Biochemist: The target is a DUF493 domain-containing protein from a Flavobacteriales bacterium: MDKYKGLKEKLSKQEFPCKYMFKFIITQAKLVELNPYFKDAQIKTKPSSKGTYISFTAVVIAVSADEIIERYKSLSHIEGLISL

The starting binder is a nanobody: QVQLVESGGGSVQAGGSLRLSCAASGNVSRLVLMGWFRQGPGKEREGVASIIIPLGRTYYTDSVKGRFTISQDNAKNTIYLQMNSLKPEDTAMYFCAGAVRLIGLSLSVEQYDYWGRGTQVTVSS

Predicted complex (target, then binder):
């Protein structure tokens, strides 16, 4: 089973190019692993109530569903990453 | 390494209730997602319920909504599945699963890194 199947179905309804929002929950210690993947994006971060987790939002201009899926695939090695 | 051990399975008549438990041990601080899956005779393993550990956010497959409740006790590194209004079609081997990341669907088998050995639930009419 392709773990990106549901996301691919959602994106098949999307017109491109579009603004796409990546939203992650991750530990502060792991934040440095995420930044290089979003150098050209509008990034916002927000600490959780205790500061253990960071809400990371990155808005990019995506030209296709495949671009978005490939971005998720490139992040799949990061332990502790929660995609919302 | 994470180990997951299920308990609480058994036989019950339709309309009855069971509560499953899954205790996690080992390097449990790595887990951000846990869930329950089931596999009936001759069927593929399917997601039942999941919980994002740090957020407490829960997800359910449609056929169990309103009848099953997933919950967690983080002090004991344990999740539960309260199964009410059981039906014969709920008969299956129930598996606990855990993951160190969530990218994709939380009820998808491919999302999970660690699996328990399963506990049988049998619902008779």
């Amino acid at each position: 089973m392709d773990k990106y199947k549901g996301l691919k179905e959602k994106l098949s309804k999307q017109e491109f190019p579009c603004k796409y929002m990546f939203k992650f929950i991750i530990t502060q210690a792991k934040l440095v692993e995420l930044n290089p993947y979003f150098k050209d994006a509008q990034i916002k971060t927000k600490p959780s109530s205790k500061g253990t987790y960071i809400s990371f939002t990155a808005v990019v201009i995506a030209v296709s569903a495949d671009e978005i899926i490939e971005r998720y695939k490139s992040l799949s090695h990061i332990e502790g990453l929660i995609s919302l | 390494q994470v180990q997951l051990v299920e308990s609480g399975g058994g036989s019950v008549q339709a309309g009855g209730s069971l509560r499953l438990s899954c205790a996690a041990s080992g390097n449990v601080s790595r887990l951000v997602l846990m869930g329950w899956f089931r596999q009936g005779p001759g069927k593929e393993r399917e997601g039942v319920a999941s919980i994002i550990i740090p957020l407490g956010r829960t997800y359910y497959t449609d056929s169990v909504k309103g009848r099953f409740t997933i919950s967690q006790d983080n002090a004991k590194n344990t999740i539960y599945l309260q199964m009410n209004s059981l039906k014969p079609e709920d008969t299956a081997m129930y598996f606990c699963a855990g993951a160190v990341r969530l990218i994709g669907l939380s009820l998808s088998v491919e999302q999970y890194d660690y699996w328990g050995r399963g506990t049988q639930v049998t619902v008779s009419s």

How does it sit?

Structural biologist: Every structure and binding outcome here is computed rather than measured. Numbering runs sequentially along each chain, without an antibody scheme. In the binder's CDR3 loop, Val100 and Leu102 form backbone hydrogen bonds with target Gly80, Leu81 and Ser83. Binder Ile103 nestles against target Tyr72, Leu75 and Leu81, while later CDR3 residues reach the target's N-terminus. CDR1 and CDR2 help surround target Ile82.

Biochemist: What does p.Val32Ala do in CDR1?

Structural biologist: It underperforms the starting design in silico. Valine touches target Gly80 and Ile82, whereas alanine reaches only Ile82. Lost packing probably outweighs a new salt bridge between binder Asp113 and target Lys3.

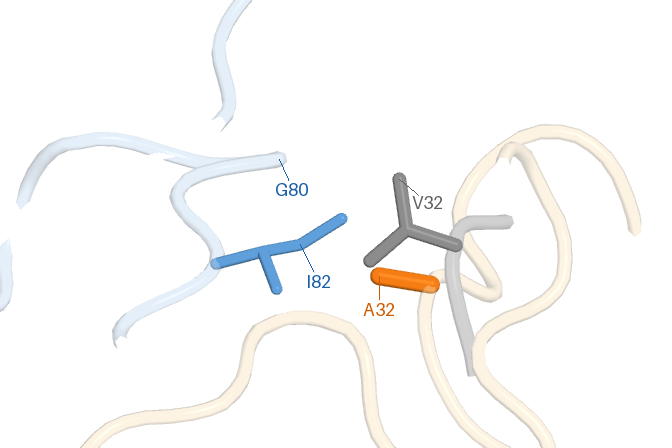
The p.Val32Ala substitution beside Gly80 and Ile82, with the old side chain gray, the new orange and target residues blue. Throughout, dashed lines are the polar contacts of just the one model drawn; the text counts only contacts that most of the models share.

Biochemist: And p.Leu102Trp in CDR3?

Structural biologist: This mutant underperforms badly in silico. Leucine lies against target Ile82 between its two backbone bonds; with tryptophan, no reliable binding arrangement emerges. The large ring may not fit there.

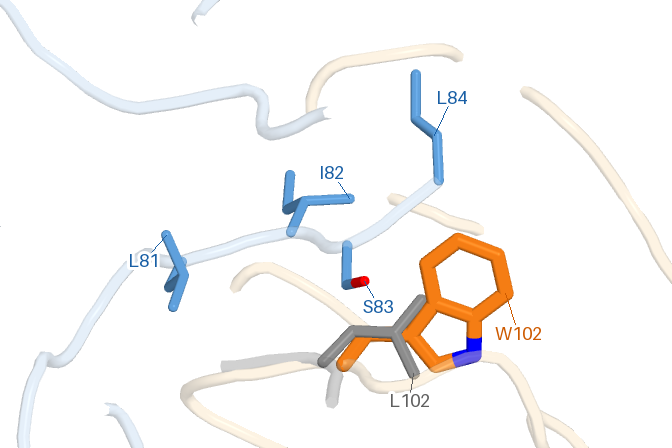
The p.Leu102Trp site with target Leu81, Ile82, Ser83 and Leu84.

Biochemist: How about p.Val32Met?

Structural biologist: In silico, it underperforms. Methionine keeps valine's contacts with target Gly80 and Ile82, so these don't explain the decline. A compact, branched side chain may simply fit better.

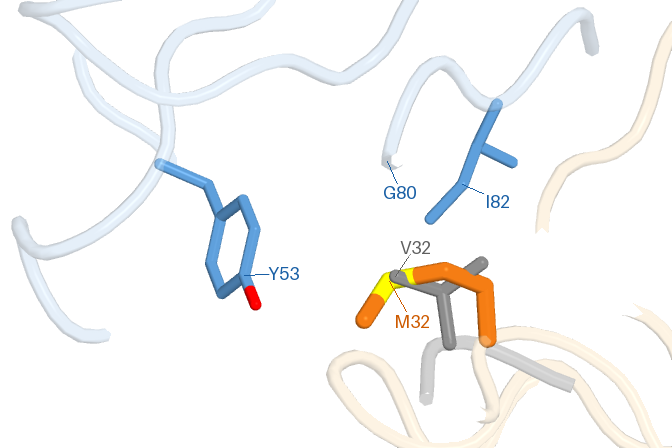
The p.Val32Met site with target Tyr53, Gly80 and Ile82.

Biochemist: What comes of p.Leu55His + p.Leu102Gly?

Structural biologist: The pair greatly underperforms in silico, with no dependable placement. The leucines had touched target Ile25 and Ile82, respectively. Histidine adds polarity to CDR2, and glycine may loosen CDR3's paired backbone, but their effects can't be separated.

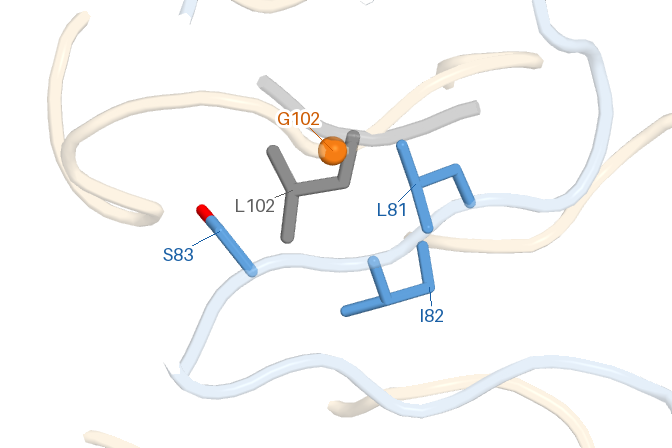
The p.Leu102Gly site with target Leu81, Ile82 and Ser83.

Biochemist: And p.Leu55Asp alone?

Structural biologist: It underperforms in silico. Aspartate only grazes target Ile25, where leucine had rested. A short, charged side chain probably suits that hydrophobic neighbor poorly, although binder Arg57 picks up target Leu84.

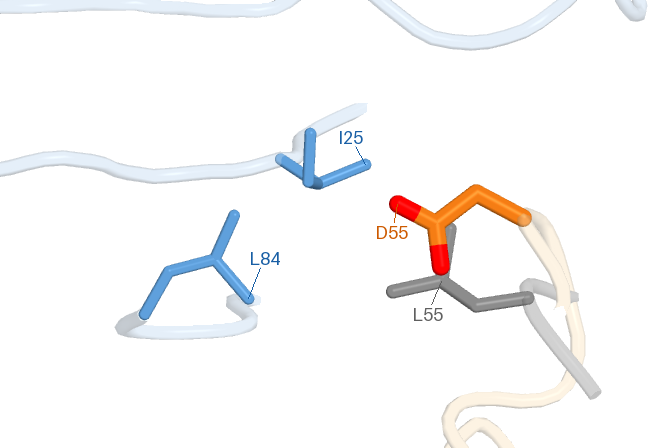
The p.Leu55Asp site with target Ile25 and Leu84.

Biochemist: How does p.Pro54Trp + p.Val100Ala fare?

Structural biologist: This combination underperforms in silico. In CDR2, tryptophan adds target Gly80 to proline's partners, Tyr53 and Ile82, while alanine keeps valine's contacts. Binder Arg101 now approaches target Lys3, so repulsion between positive charges may contribute.

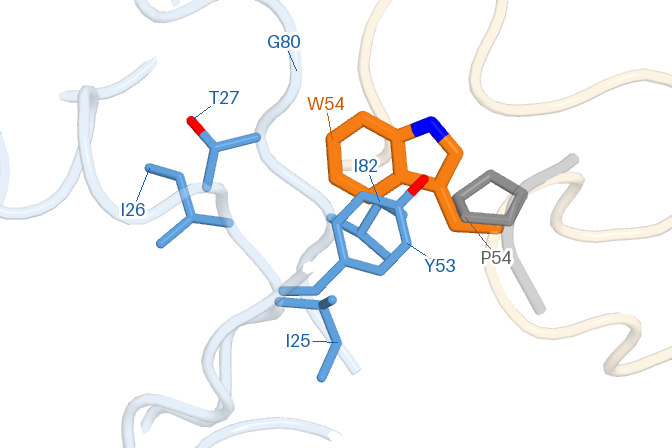
The p.Pro54Trp site with target residues including Tyr53, Gly80 and Ile82.

Biochemist: Further along CDR3, what about p.Leu105Tyr?

Structural biologist: It outperforms the start in silico and becomes the running best. Leucine touched target Gly6; tyrosine instead meets Met1 and bonds backbone to backbone with Lys3. Binder Ser108 also engages Met1 and Lys3, and binder Ile103 gains target Tyr4, suggesting a better-seated N-terminus.

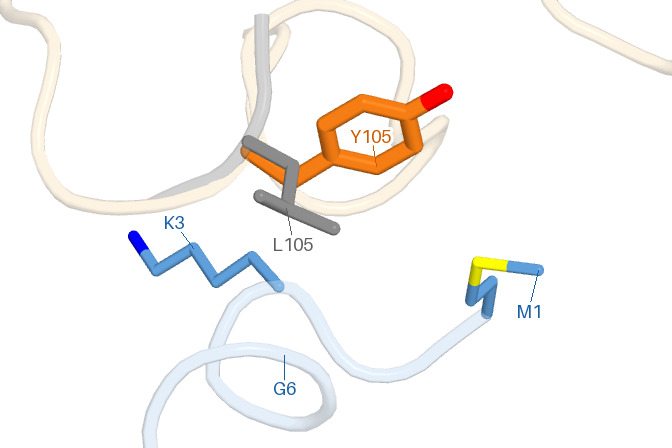
The p.Leu105Tyr site with target Met1, Lys3 and Gly6.

Biochemist: On that background, what does p.Gln111Lys do?

Structural biologist: In silico it underperforms severely, and the complex can't be placed with confidence. This CDR3 glutamine only brushed target Lys3, but a positive charge there could repel it.

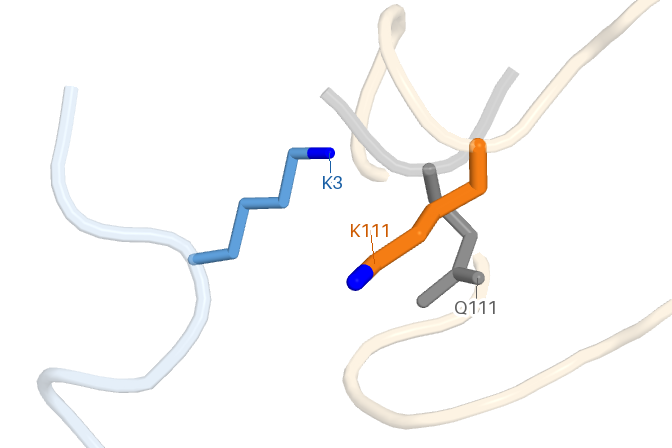
The p.Gln111Lys site with target Lys3.

Biochemist: And p.Ile103Met?

Structural biologist: It underperforms the running best in silico. Methionine retains target Tyr72, Leu75 and Leu81, loses Tyr4, and adds Phe24 and Ser76. The wider reach doesn't pay, perhaps because a flexible chain costs more to hold still.

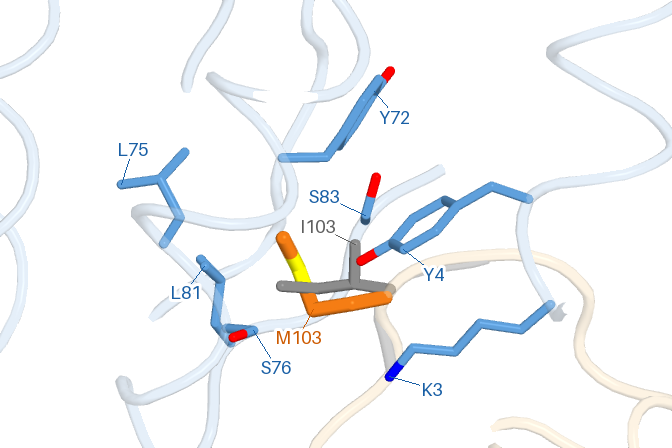
The p.Ile103Met site with target residues including Tyr4, Tyr72, Leu75 and Leu81.

Biochemist: What happens with p.Ile103Ser + p.Glu110Trp?

Structural biologist: The mutant underperforms by a wide margin in silico. Serine trades isoleucine's hydrophobic contacts for a hydrogen bond to target Lys3. Tryptophan, also in CDR3, touches target Met1 but loses glutamate's bond to the Lys3 backbone. Either loss could matter.

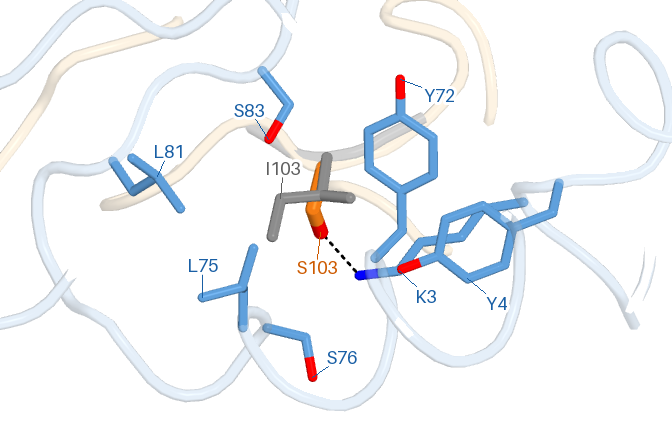
The p.Ile103Ser site with target residues including Lys3, Tyr72, Leu75 and Leu81.

Biochemist: How about p.Tyr105Glu + p.Glu110Asp?

Structural biologist: Together they outperform the running best in silico, and both carry forward. Each keeps its hydrogen bond to the backbone of target Lys3 and now also packs against that residue. Acidic groups around a lysine plausibly help, although binder Asp110 sits against the similarly charged target Asp2. Neither substitution can be credited alone.

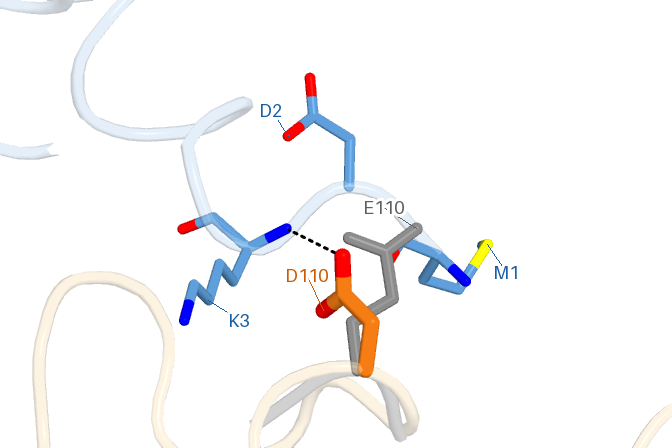
The p.Glu110Asp site with target Met1, Asp2 and Lys3.

Biochemist: What about p.Arg30Tyr + p.Gly104Ala?

Structural biologist: That pair sharply underperforms in silico. Tyrosine gives up CDR1's salt bridge to target Glu79. In CDR3, alanine presses against target Lys3 and Tyr4, where glycine made hardly any contact. Lost attraction, crowding or both may be responsible.

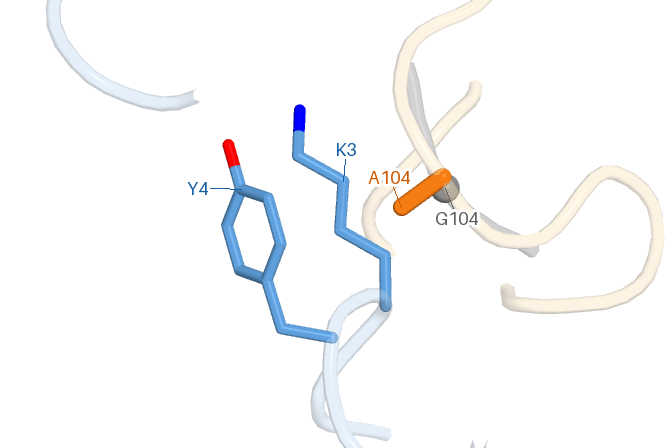
The p.Gly104Ala site with target Lys3 and Tyr4.

Biochemist: And p.Ser106Pro?

Structural biologist: It roughly matches the running best in silico and isn't kept. Neither residue at this CDR3 position steadily touches the target, and new contacts between binder Ser108 and target Met1 bring no clear benefit.

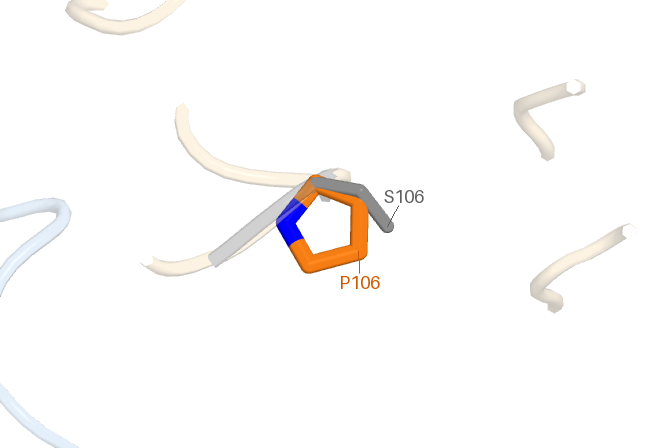
The p.Ser106Pro site, with no target residue near enough to draw.

Biochemist: What does p.Val100Gly + p.Ser108Asn do?

Structural biologist: In silico, it underperforms heavily. Glycine keeps the backbone bond to target Gly80 but loses packing against Glu79, while asparagine only skims target Lys3, which serine had leaned on. Binder Glu105 also loses its backbone bond to Lys3, suggesting that CDR3 loosens in several places.

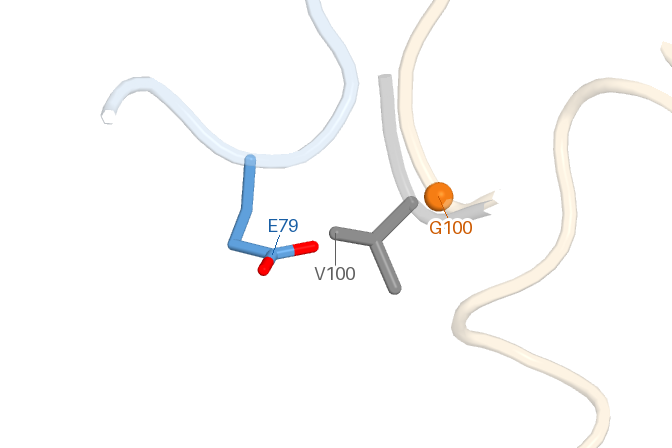
The p.Val100Gly site with target Glu79.

Biochemist: And p.Leu102Pro + p.Asp110Leu?

Structural biologist: This mutant greatly underperforms in silico. Proline lacks an amide hydrogen, and the position's backbone bonds to target Leu81 and Ser83 vanish, as does binder Val100's bond to Gly80. Binder Leu110 spreads over the target's N-terminus but forfeits aspartate's hydrogen bond. The loop appears to shift.

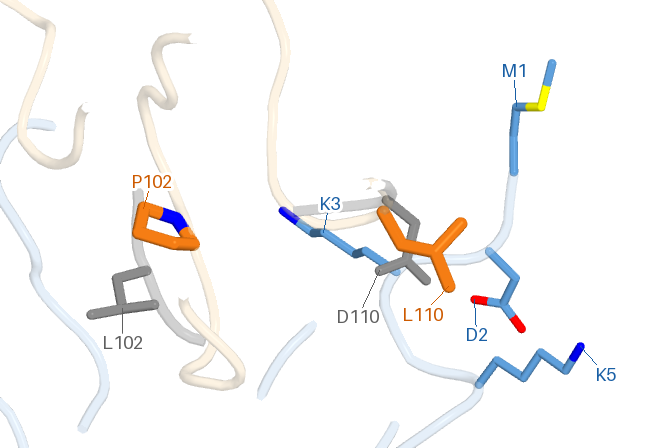
The p.Leu102Pro + p.Asp110Leu mutant with target Met1, Asp2, Lys3 and Lys5, the old binder overlaid on the new pose.

Biochemist: How does p.Arg101Asp + p.Leu102Tyr fare?

Structural biologist: It underperforms steeply in silico. Arginine bonded to the backbone of target Ser76 and Ile78; aspartate instead forms a salt bridge with Lys3. Tyrosine reaches target Leu84 but loses the backbone bond to Leu81. The new contacts apparently can't replace the old.

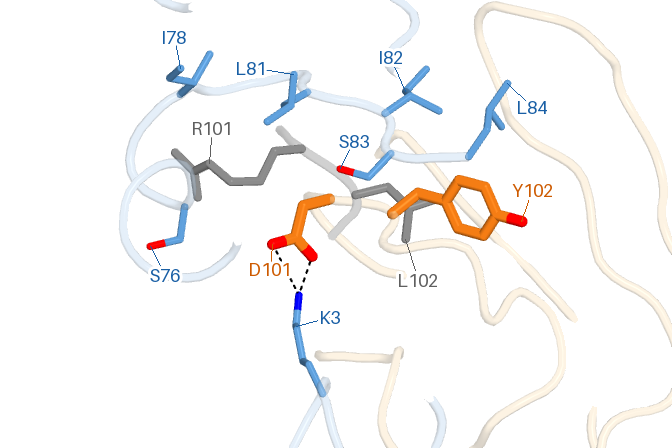
The p.Arg101Asp + p.Leu102Tyr sites with target residues including Lys3, Ser76, Ile78 and Leu81.

Biochemist: What about p.Arg101Asn + p.Ile103Leu?

Structural biologist: This pair outperforms in silico, becoming the running best. Asparagine, a hydrogen-bond donor like arginine, keeps the bonds to target Ser76 and Ile78 and adds contact with Leu81. Leucine retains target Leu75, Ser76 and Leu81 but leaves Tyr4 and Tyr72. Binder Ser108 gains bonds to the backbone of target Met1 and Lys3. Removing positive charge near Lys3 may help, though neither substitution is isolated.

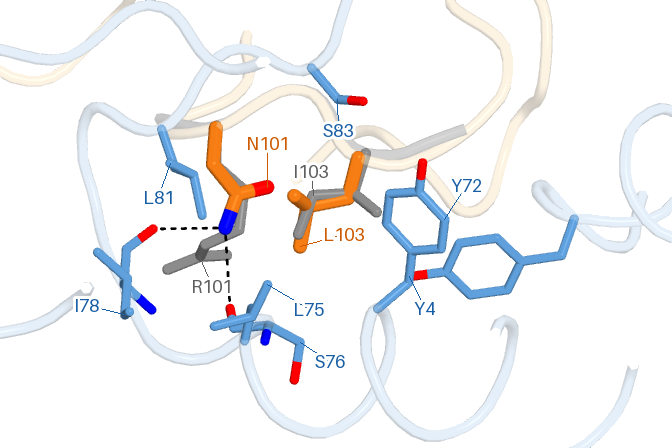
The p.Arg101Asn + p.Ile103Leu sites with target residues including Leu75, Ser76, Ile78 and Leu81.

Biochemist: And p.Leu102Tyr by itself?

Structural biologist: In silico, it underperforms by a large margin. Its backbone bonds and contact with target Ile82 survive, but binder Leu103 loses target Leu75 and Leu81, and binder Glu105 loses its backbone bond to Lys3. The ring seems to unseat neighboring loop residues.

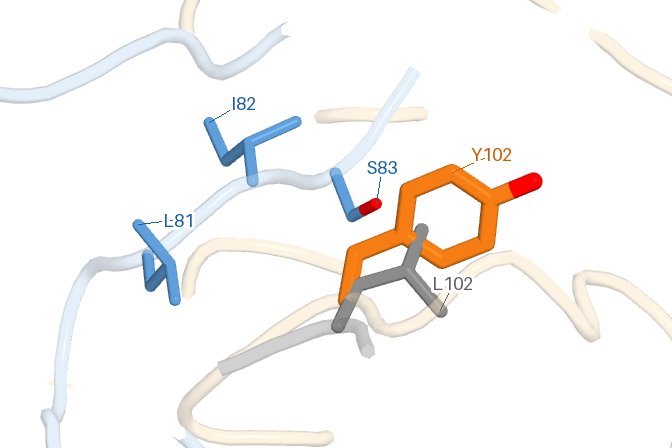
The p.Leu102Tyr site with target Leu81, Ile82 and Ser83.

Biochemist: Which design is best overall?

Structural biologist: The one carrying p.Arg101Asn + p.Ile103Leu + p.Leu105Glu + p.Glu110Asp. It far outperforms the start in silico, with a confidently predicted interface. Its sequence is: QVQLVESGGGSVQAGGSLRLSCAASGNVSRLVLMGWFRQGPGKEREGVASIIIPLGRTYYTDSVKGRFTISQDNAKNTIYLQMNSLKPEDTAMYFCAGAVNLLGESLSVDQYDYWGRGTQVTVSS

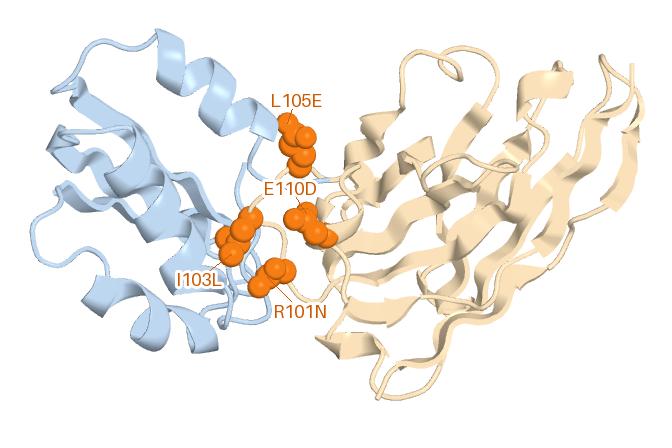
The final complex, with the target pale blue, the binder pale orange and side chains that differ from the start as orange spheres.

Biochemist: So what does this target want from a binder?

Structural biologist: The predictions favor a CDR3 whose backbone pairs with target Gly80, Leu81 and Ser83. On the binder, that goes with valine at 100, a hydrogen-bond donor such as asparagine at 101, leucine at 102 and a branched hydrophobic residue at 103. Around target Lys3, they favor acidic binder residues at 105 and 110, alongside Ser108. They also favor keeping binder Val32, Ile52 and Pro54 around target Ile82, a hydrophobic residue at binder position 55, and binder Arg30 opposite target Glu79.

They argue against aromatic rings at binder position 102, aspartate at 55 and lysine at 111. Glycine or proline at 102 and serine at 103 also look unfavorable, though they appear only in paired substitutions. Extra contacts offer little predicted benefit when they cost the loop its backbone pairing.